# Mutating a nanobody against the bacterial lipoprotein Pal

Target, peptidoglycan-associated lipoprotein Pal: MVYFAYDKSIITTAFGEVIQKNYEWITENPDVQIQLEGHCDERGTNEYNLALGERRAKAVFDYLISLGASPSQFSLVSFGEERPADQGSNEVAWRKNRRVEFTRL

Starting nanobody: EVQLVESGGGLVQPGGSLRLSCTTSTSLSSILAMGWYRQAPGKQRELVASIISSGFTNYADSMKGRFTISRDNARNTVFLEMNNLTTEDTAVYYCNAAVLPRGEPMKNYWGQGTQVTVSS

Predicted starting complex, target first:
Amino acid sequence: MVYFAYDKSIITTAFGEVIQKNYEWITENPDVQIQLEGHCDERGTNEYNLALGERRAKAVFDYLISLGASPSQFSLVSFGEERPADQGSNEVAWRKNRRVEFTRL
Amino acid sequence: EVQLVESGGGLVQPGGSLRLSCTTSTSLSSILAMGWYRQAPGKQRELVASIISSGFTNYADSMKGRFTISRDNARNTVFLEMNNLTTEDTAVYYCNAAVLPRGEPMKNYWGQGTQVTVSS
Repeated sequence: MVYFAYDKSIITTAFGEVIQKNYEWITENPDVQIQLEGHCDERGTNEYNLALGERRAKAVFDYLISLGASPSQFSLVSFGEERPADQGSNEVAWRKNRRVEFTRL
Repeated sequence: EVQLVESGGGLVQPGGSLRLSCTTSTSLSSILAMGWYRQAPGKQRELVASIISSGFTNYADSMKGRFTISRDNARNTVFLEMNNLTTEDTAVYYCNAAVLPRGEPMKNYWGQGTQVTVSS
């Protein structure tokens, strides 16, 4: 999981290390297809959050490509605010929801 | 729907050069990534080079220094310049476009392929 601050799609150094570990596994498993899923907390419109989730997924994708990953090994999708990890309306829940998930297809 | 048309393949002698072109039916600015892949007889399709929307390029290790990917946004065209070709470069070369439509999963589009044959 890569996590984001409110209304941001910037990859921090700590989460750069998460992406690096996933990259290493991904290159060792070239036949596996990986879906990058962008997610947001509930604040804002559905349309806004759909776009924000896309930007988050794209940021992780671009990072993986910069490490040397093949674009064709990935699928990207945004769920916006529609797939919360925690349904609460508070910062504890919102932090868990502002994320990009790596899903094996 | 995104259509991709490759051109520029053909027969070339070892040490020779070719320039492949891939023209898209949509603006390159709306495309997440473009790439060139190749498949030789009896082998798996492999990445040759890719270029993402920011302009960052990536190359398979064996192609570094010999191949160059570039784009012309005005003509919706991505190029692959291939130099110092060897018989091991003989393959069908495919253009790929990765598109992320609003509200839909990423989609990959592939061209029909263009044959590159390196033979003395």

The site on Pal combines a helix bearing Glu54, Lys58 and Phe61, a stretch around Pro71 and Ser72, and a strand from Phe74 to Ser78. The nanobody's CDR1 and CDR2 loops meet the helix and Pro71, its framework reaches Ser70 and Ser72, and CDR3 spans helix and strand. Numbering is sequential along each chain and follows no antibody scheme.

All structures and binding effects here are computed, not measured. Each mutant is made from the working design, the best nanobody so far.

## CDR1 and CDR3 across the helix and strand

What does L32Y + P105G, in CDR1 and CDR3, do to the starting design?

Prediction: It comes out far behind. Leu32 originally lies against target Lys58, and Pro105 against target Val77, but the mutant cannot be placed reliably on Pal. Tyrosine's bulk or glycine's flexibility could be responsible.

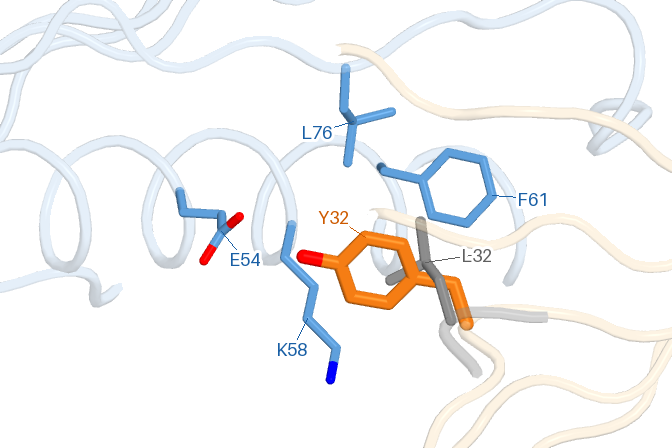
L32Y near target Lys58 and Phe61, with the old side chain gray, the new one orange and target residues blue. Only one of the repeated predictions is pictured each time, with dashes for its possible hydrogen bonds; the description keeps to bonds found in a majority of the models.

How does L100R, in CDR3, fare?

Prediction: This mutant falls far behind. Leu100 touches target Glu54 and Leu76, whereas arginine yields no dependable complex. Despite the nearby glutamate, a charge may be poorly tolerated in this partly nonpolar spot.

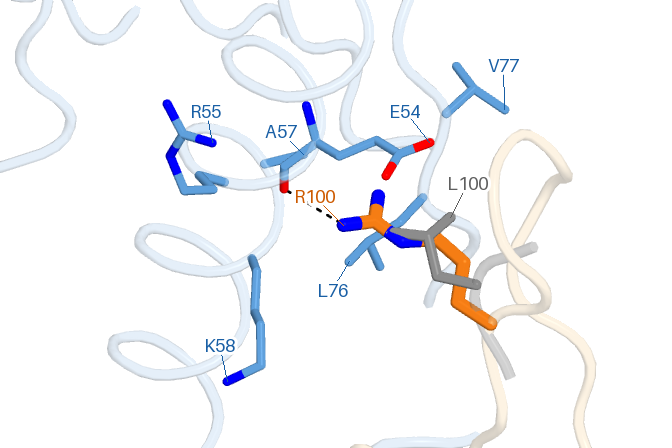
L100R among target Glu54, Lys58 and Leu76.

What about L100F at the same position?

Prediction: It comes out ahead and becomes the working design. Phe100 keeps leucine's contacts with target Glu54 and Leu76 and adds Val77. The broad, uncharged ring probably fills the space between helix and strand more fully.

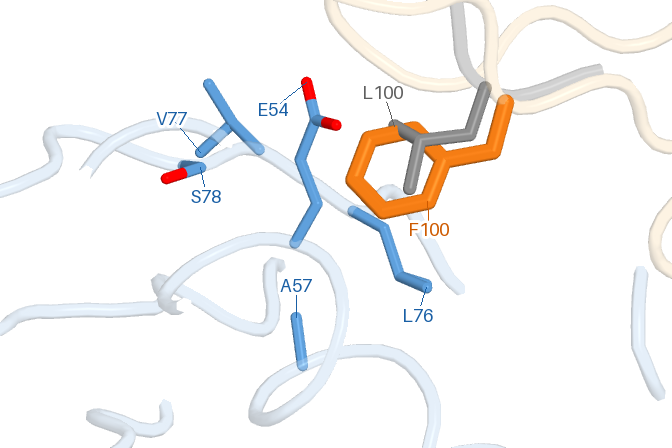
L100F beside target Glu54, Leu76 and Val77.

## CDR2 and its neighbouring loops

What follows from S50Q + P105G + M106Q, spanning CDR2 and CDR3?

Prediction: The mutant lands far behind. In the working design, Ser50 meets target Pro71 and Pro105 meets target Val77. Met106 rests on target Ser75 and Leu76, with a backbone hydrogen bond to the latter. The mutant's placement is too uncertain to show which mutation matters.

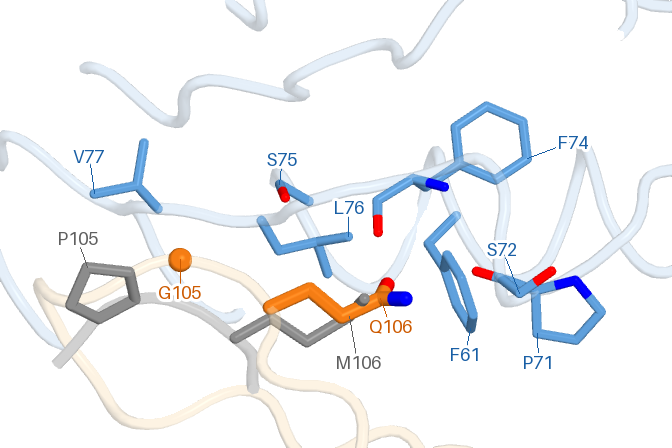
M106Q + P105G near target Ser75, Leu76 and Val77, with the mutant overlaid on the earlier design's pose.

Where does S50A + R102H, in the same two loops, place?

Prediction: It moves ahead, and both mutations carry forward. Arg102's salt bridge to target Glu54 gives way to a His102 hydrogen bond, and the histidine nestles against target Leu50, Ala51 and Glu54. Ala50 retains the contact with target Pro71. Elsewhere, binder Asn58 gains a hydrogen bond to the backbone of target Ala69, while binder Tyr37 loses one to target Ser72. Histidine's compact fit is a plausible cause, though alanine may contribute.

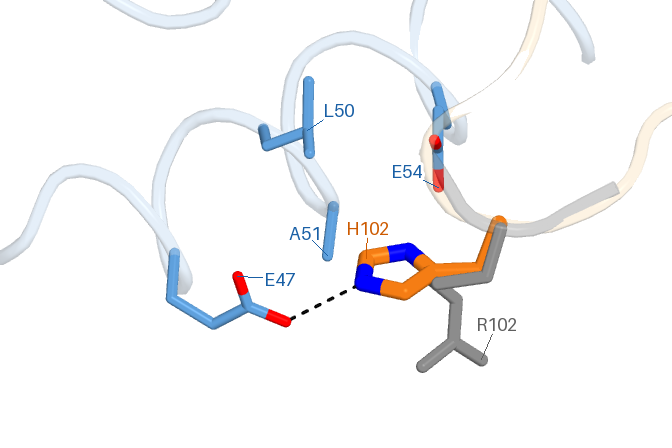
R102H beside target Leu50, Ala51 and Glu54.

What is the effect of S53N + F56L, both in CDR2?

Prediction: It comes out about level, so the working design stays. Ser53's hydrogen bond to target Lys58 dwindles to a glancing contact with Asn53, while Leu56 touches target Ser66 as Phe56 did. Neither that bond nor the ring appears essential.

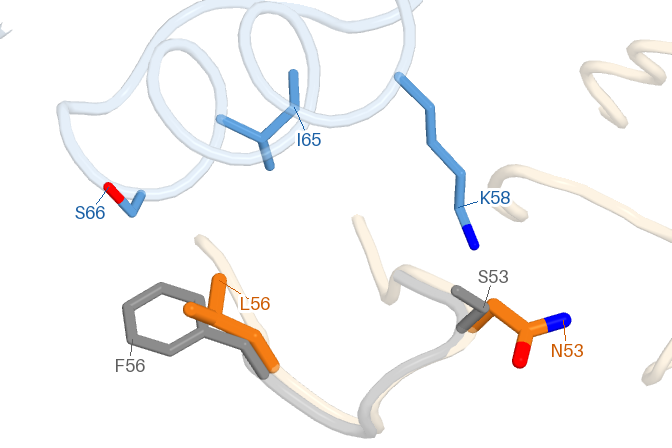
S53N + F56L near target Lys58, Ile65 and Ser66.

How does L32F + A50F + N108Y, with one mutation in each CDR, compare?

Prediction: It trails by a wide margin. Beforehand, Leu32 sits against target Lys58 and Phe61, Ala50 touches target Pro71, and Asn108 grazes target Phe74. Three added rings may crowd the interface, but there is no trustworthy mutant structure to confirm it.

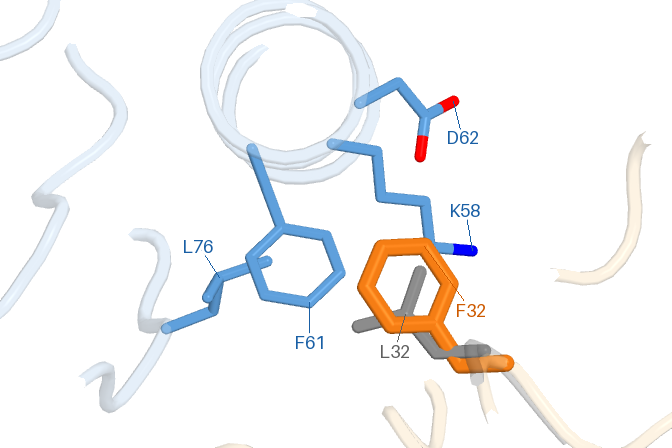
L32F near target Lys58, Phe61 and Asp62.

## The strand and the surface around Lys58

What happens when F100Y adds a hydroxyl to the CDR3 ring?

Prediction: The mutant comes out behind. Tyr100 still touches target Glu54 and Leu76 and gains a hydrogen bond to the Ser78 backbone, but loses Val77. Binder His102 also loses contact with target Leu50. The new bond apparently does not repay the lost nonpolar packing.

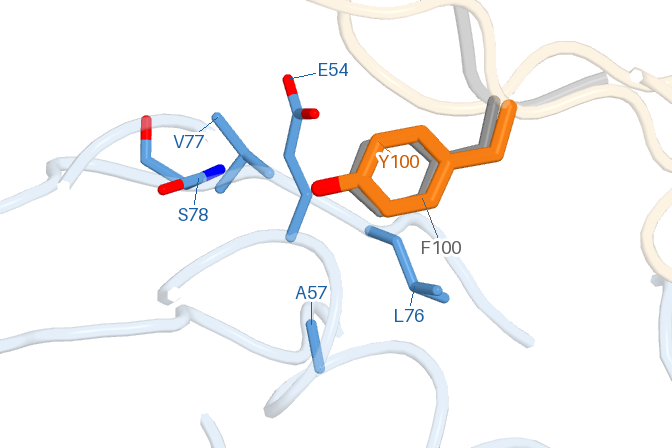
F100Y beside target Leu76, Val77 and Ser78.

How does L32W + P105Y, in CDR1 and CDR3, turn out?

Prediction: It ends up far behind. Leu32's contacts with target Lys58 and Phe61, and Pro105's with target Val77, give way to no credible arrangement. Tyrosine, phenylalanine and tryptophan at position 32 all accompany large setbacks, suggesting limited room, although none is tested alone.

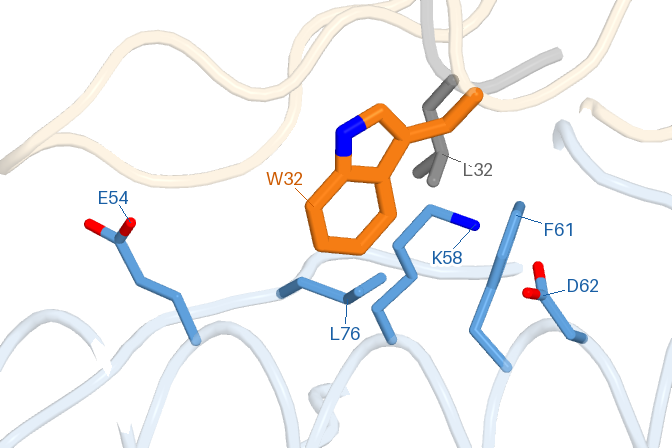
L32W among target Lys58, Phe61 and Leu76.

What comes of adding charges to CDR2 and CDR3 with S53D + P105R?

Prediction: The pair comes out ahead and joins the working design. Asp53 turns serine's hydrogen bond with target Lys58 into a salt bridge, though it sits near the like charge of target Asp62. Arg105 preserves proline's contact with target Val77 and reaches Gln35 with a hydrogen bond. Binder Met106 also picks up target Phe61. Either new polar interaction could account for the gain.

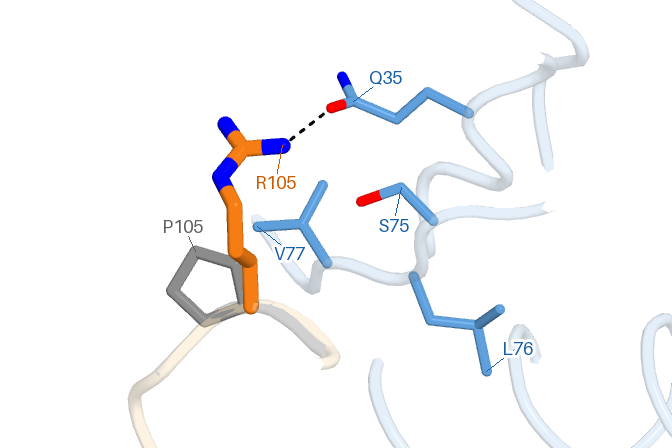
P105R beside target Gln35 and Val77.

## CDR1 near Phe61, with flanking CDR3 positions

Where does L32I + M34V + N108T, in CDR1 and CDR3, stand?

Prediction: It pulls ahead, and all three mutations are kept. Ile32 touches target Lys58 and Phe61 just as leucine did. Position 34 has no lasting contact before or after, and Thr108 drops asparagine's faint brush with target Ser72 and Phe74. Binder Asn58 loses its bond to target Ala69. These contacts do not explain the improvement.

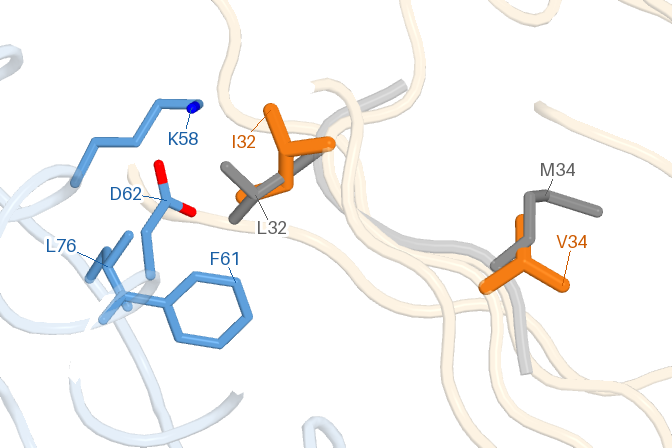
L32I + M34V, shown with target Lys58, Phe61 and Leu76.

What does enlarging two small CDR1 and CDR3 residues with A33I + G103E do?

Prediction: It puts the mutant far behind. Ile33 adds target Ile65 to alanine's contacts with Phe61 and Pro71, but Glu103 loses glycine's backbone hydrogen bond to target Glu54. Binder Tyr37 loses its bonds to target Ser70 and Ser72. New contacts elsewhere, including a backbone bond from binder Glu104 to target Ser78, do not compensate. Isoleucine may shift the nanobody, and glutamate may be repelled by target Glu54.

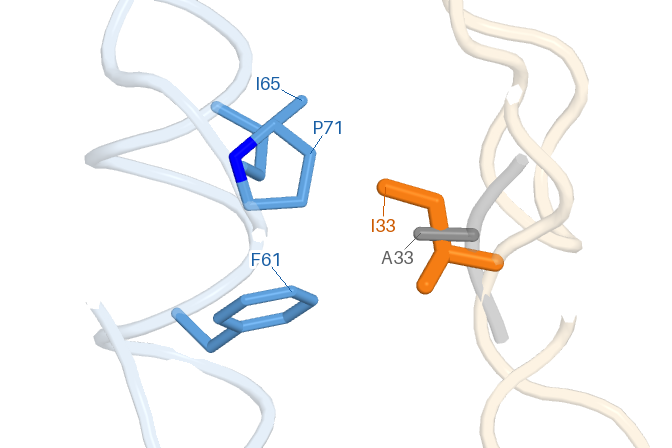
A33I beside target Phe61, Ile65 and Pro71.

## CDR3 from Leu76 to Glu47, and the outer contacts

How does S30D + F100L, in CDR1 and CDR3, fare?

Prediction: It falls behind. Neither serine nor aspartate at position 30 engages Pal steadily. Leu100 holds only target Leu76, giving up the ring's contacts with Glu54 and Val77, which fits the earlier advantage of phenylalanine.

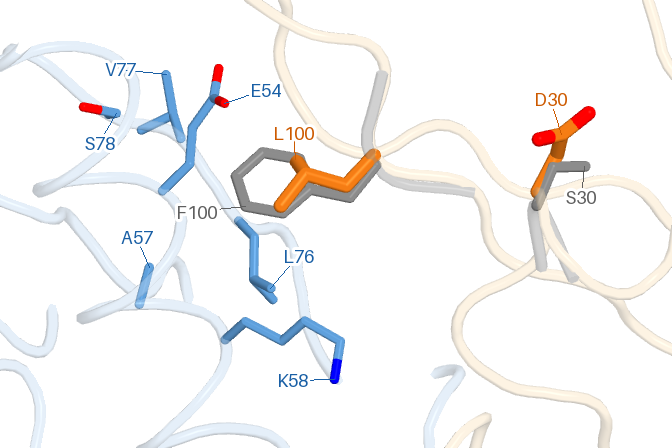
S30D + F100L, shown with target Glu54, Leu76 and Val77.

What results from N58T + M106I, in CDR2 and CDR3?

Prediction: This pair comes out behind. Asn58, by now hydrogen-bonded to the backbone of target Ile65, becomes a threonine that simply touches target Gly68. Ile106 keeps methionine's contacts with target Ser75 and Leu76, including the backbone bond. The cost may lie in the lost asparagine bond or in isoleucine's branched shape.

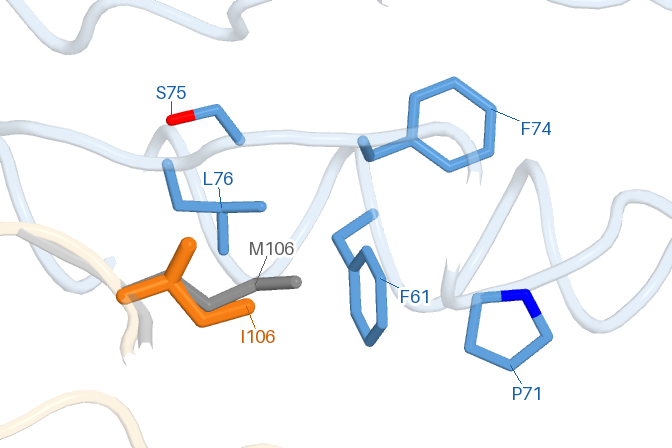
M106I near target Phe61, Ser75 and Leu76.

How does CDR3 respond to F100Y + P101A + H102Y?

Prediction: The mutant drops far behind. Tyr100 again loses target Val77, and Ala101 loses proline's slight contact with target Glu54. His102 in the working design hydrogen-bonds to target Glu47 and Glu54 and lies against Leu50 and Ala51, whereas Tyr102 only skims Glu54. That loss probably compounds the cost seen with F100Y alone.

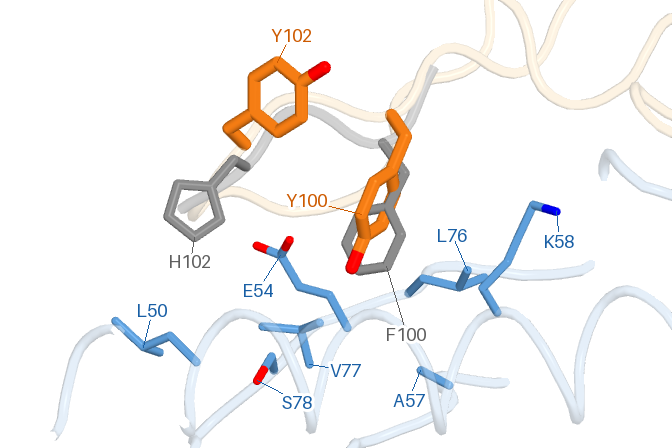
F100Y + H102Y near target Leu50, Glu54 and Val77.

What about I52Y + H102S, in CDR2 and CDR3?

Prediction: It comes out far behind. Ile52 ordinarily rests on target Asp62 and Ile65, and His102 links target Glu47 and Glu54, but the mutant has no reliable docking position. Serine may be too short to span the glutamates, or tyrosine too bulky against the helix.

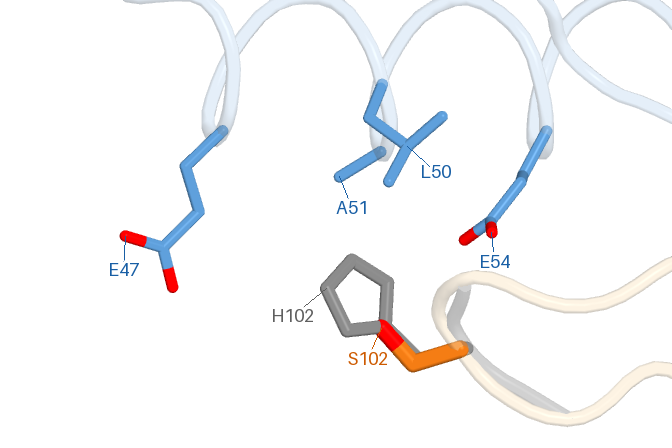
H102S beside target Glu47, Leu50, Ala51 and Glu54.

Where does F100L + H102E, within CDR3, place?

Prediction: It lands behind the working design. Leu100 keeps target Glu54 and Leu76 but loses Val77. Glu102 forfeits histidine's hydrogen bonds and hardly reaches target Glu54, as might be expected of an acid facing two acids.

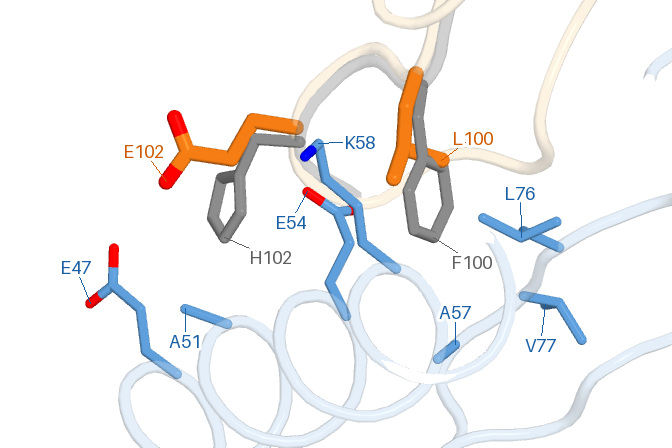
F100L + H102E near target Glu47, Glu54 and Val77.

## The whole interface

The best design carries L32I + M34V + S50A + S53D + L100F + R102H + P105R + N108T. It comes out far ahead of the start in the prediction, with a confidently modelled interface.

Final sequence: EVQLVESGGGLVQPGGSLRLSCTTSTSLSSIIAVGWYRQAPGKQRELVAAIIDSGFTNYADSMKGRFTISRDNARNTVFLEMNNLTTEDTAVYYCNAAVFPHGERMKTYWGQGTQVTVSS

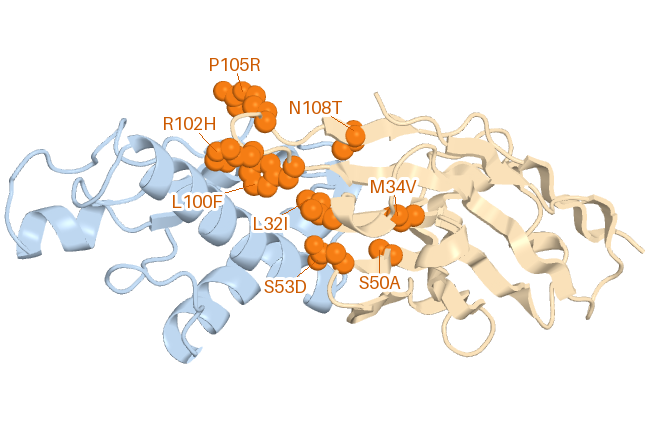
The final complex, with Pal pale blue, the nanobody pale orange and side chains that differ from the start as orange spheres.

The predictions favor a CDR3 that engages both helix and strand. The clearest preference, isolated by single mutations, is for Phe100 over leucine, tyrosine or arginine against target Glu54, Leu76 and Val77. Evidence from combined mutations supports a compact hydrogen-bonding ring, His102, at target Glu47 and Glu54, and a long donor, Arg105, reaching target Gln35. Binder Gly103 and Met106 supply backbone hydrogen bonds.

Elsewhere, the favored design sets aliphatic Ile32 and Ile52 against the helix, small Ala33 and Ala50 against target Pro71, and acidic Asp53 beside target Lys58. Binder Tyr37 hydrogen-bonds to target Ser70 and Ser72, and binder Asn58 to the backbone of target Ile65.

The predictions argue against aromatic rings at binder position 32, added bulk at 33, 50 or 52, acids at 102 or 103, and glycine at 105, though each warning rests on mutants with several changes. Overall, they favor side chains that fit closely and add polar contacts without giving up existing packing.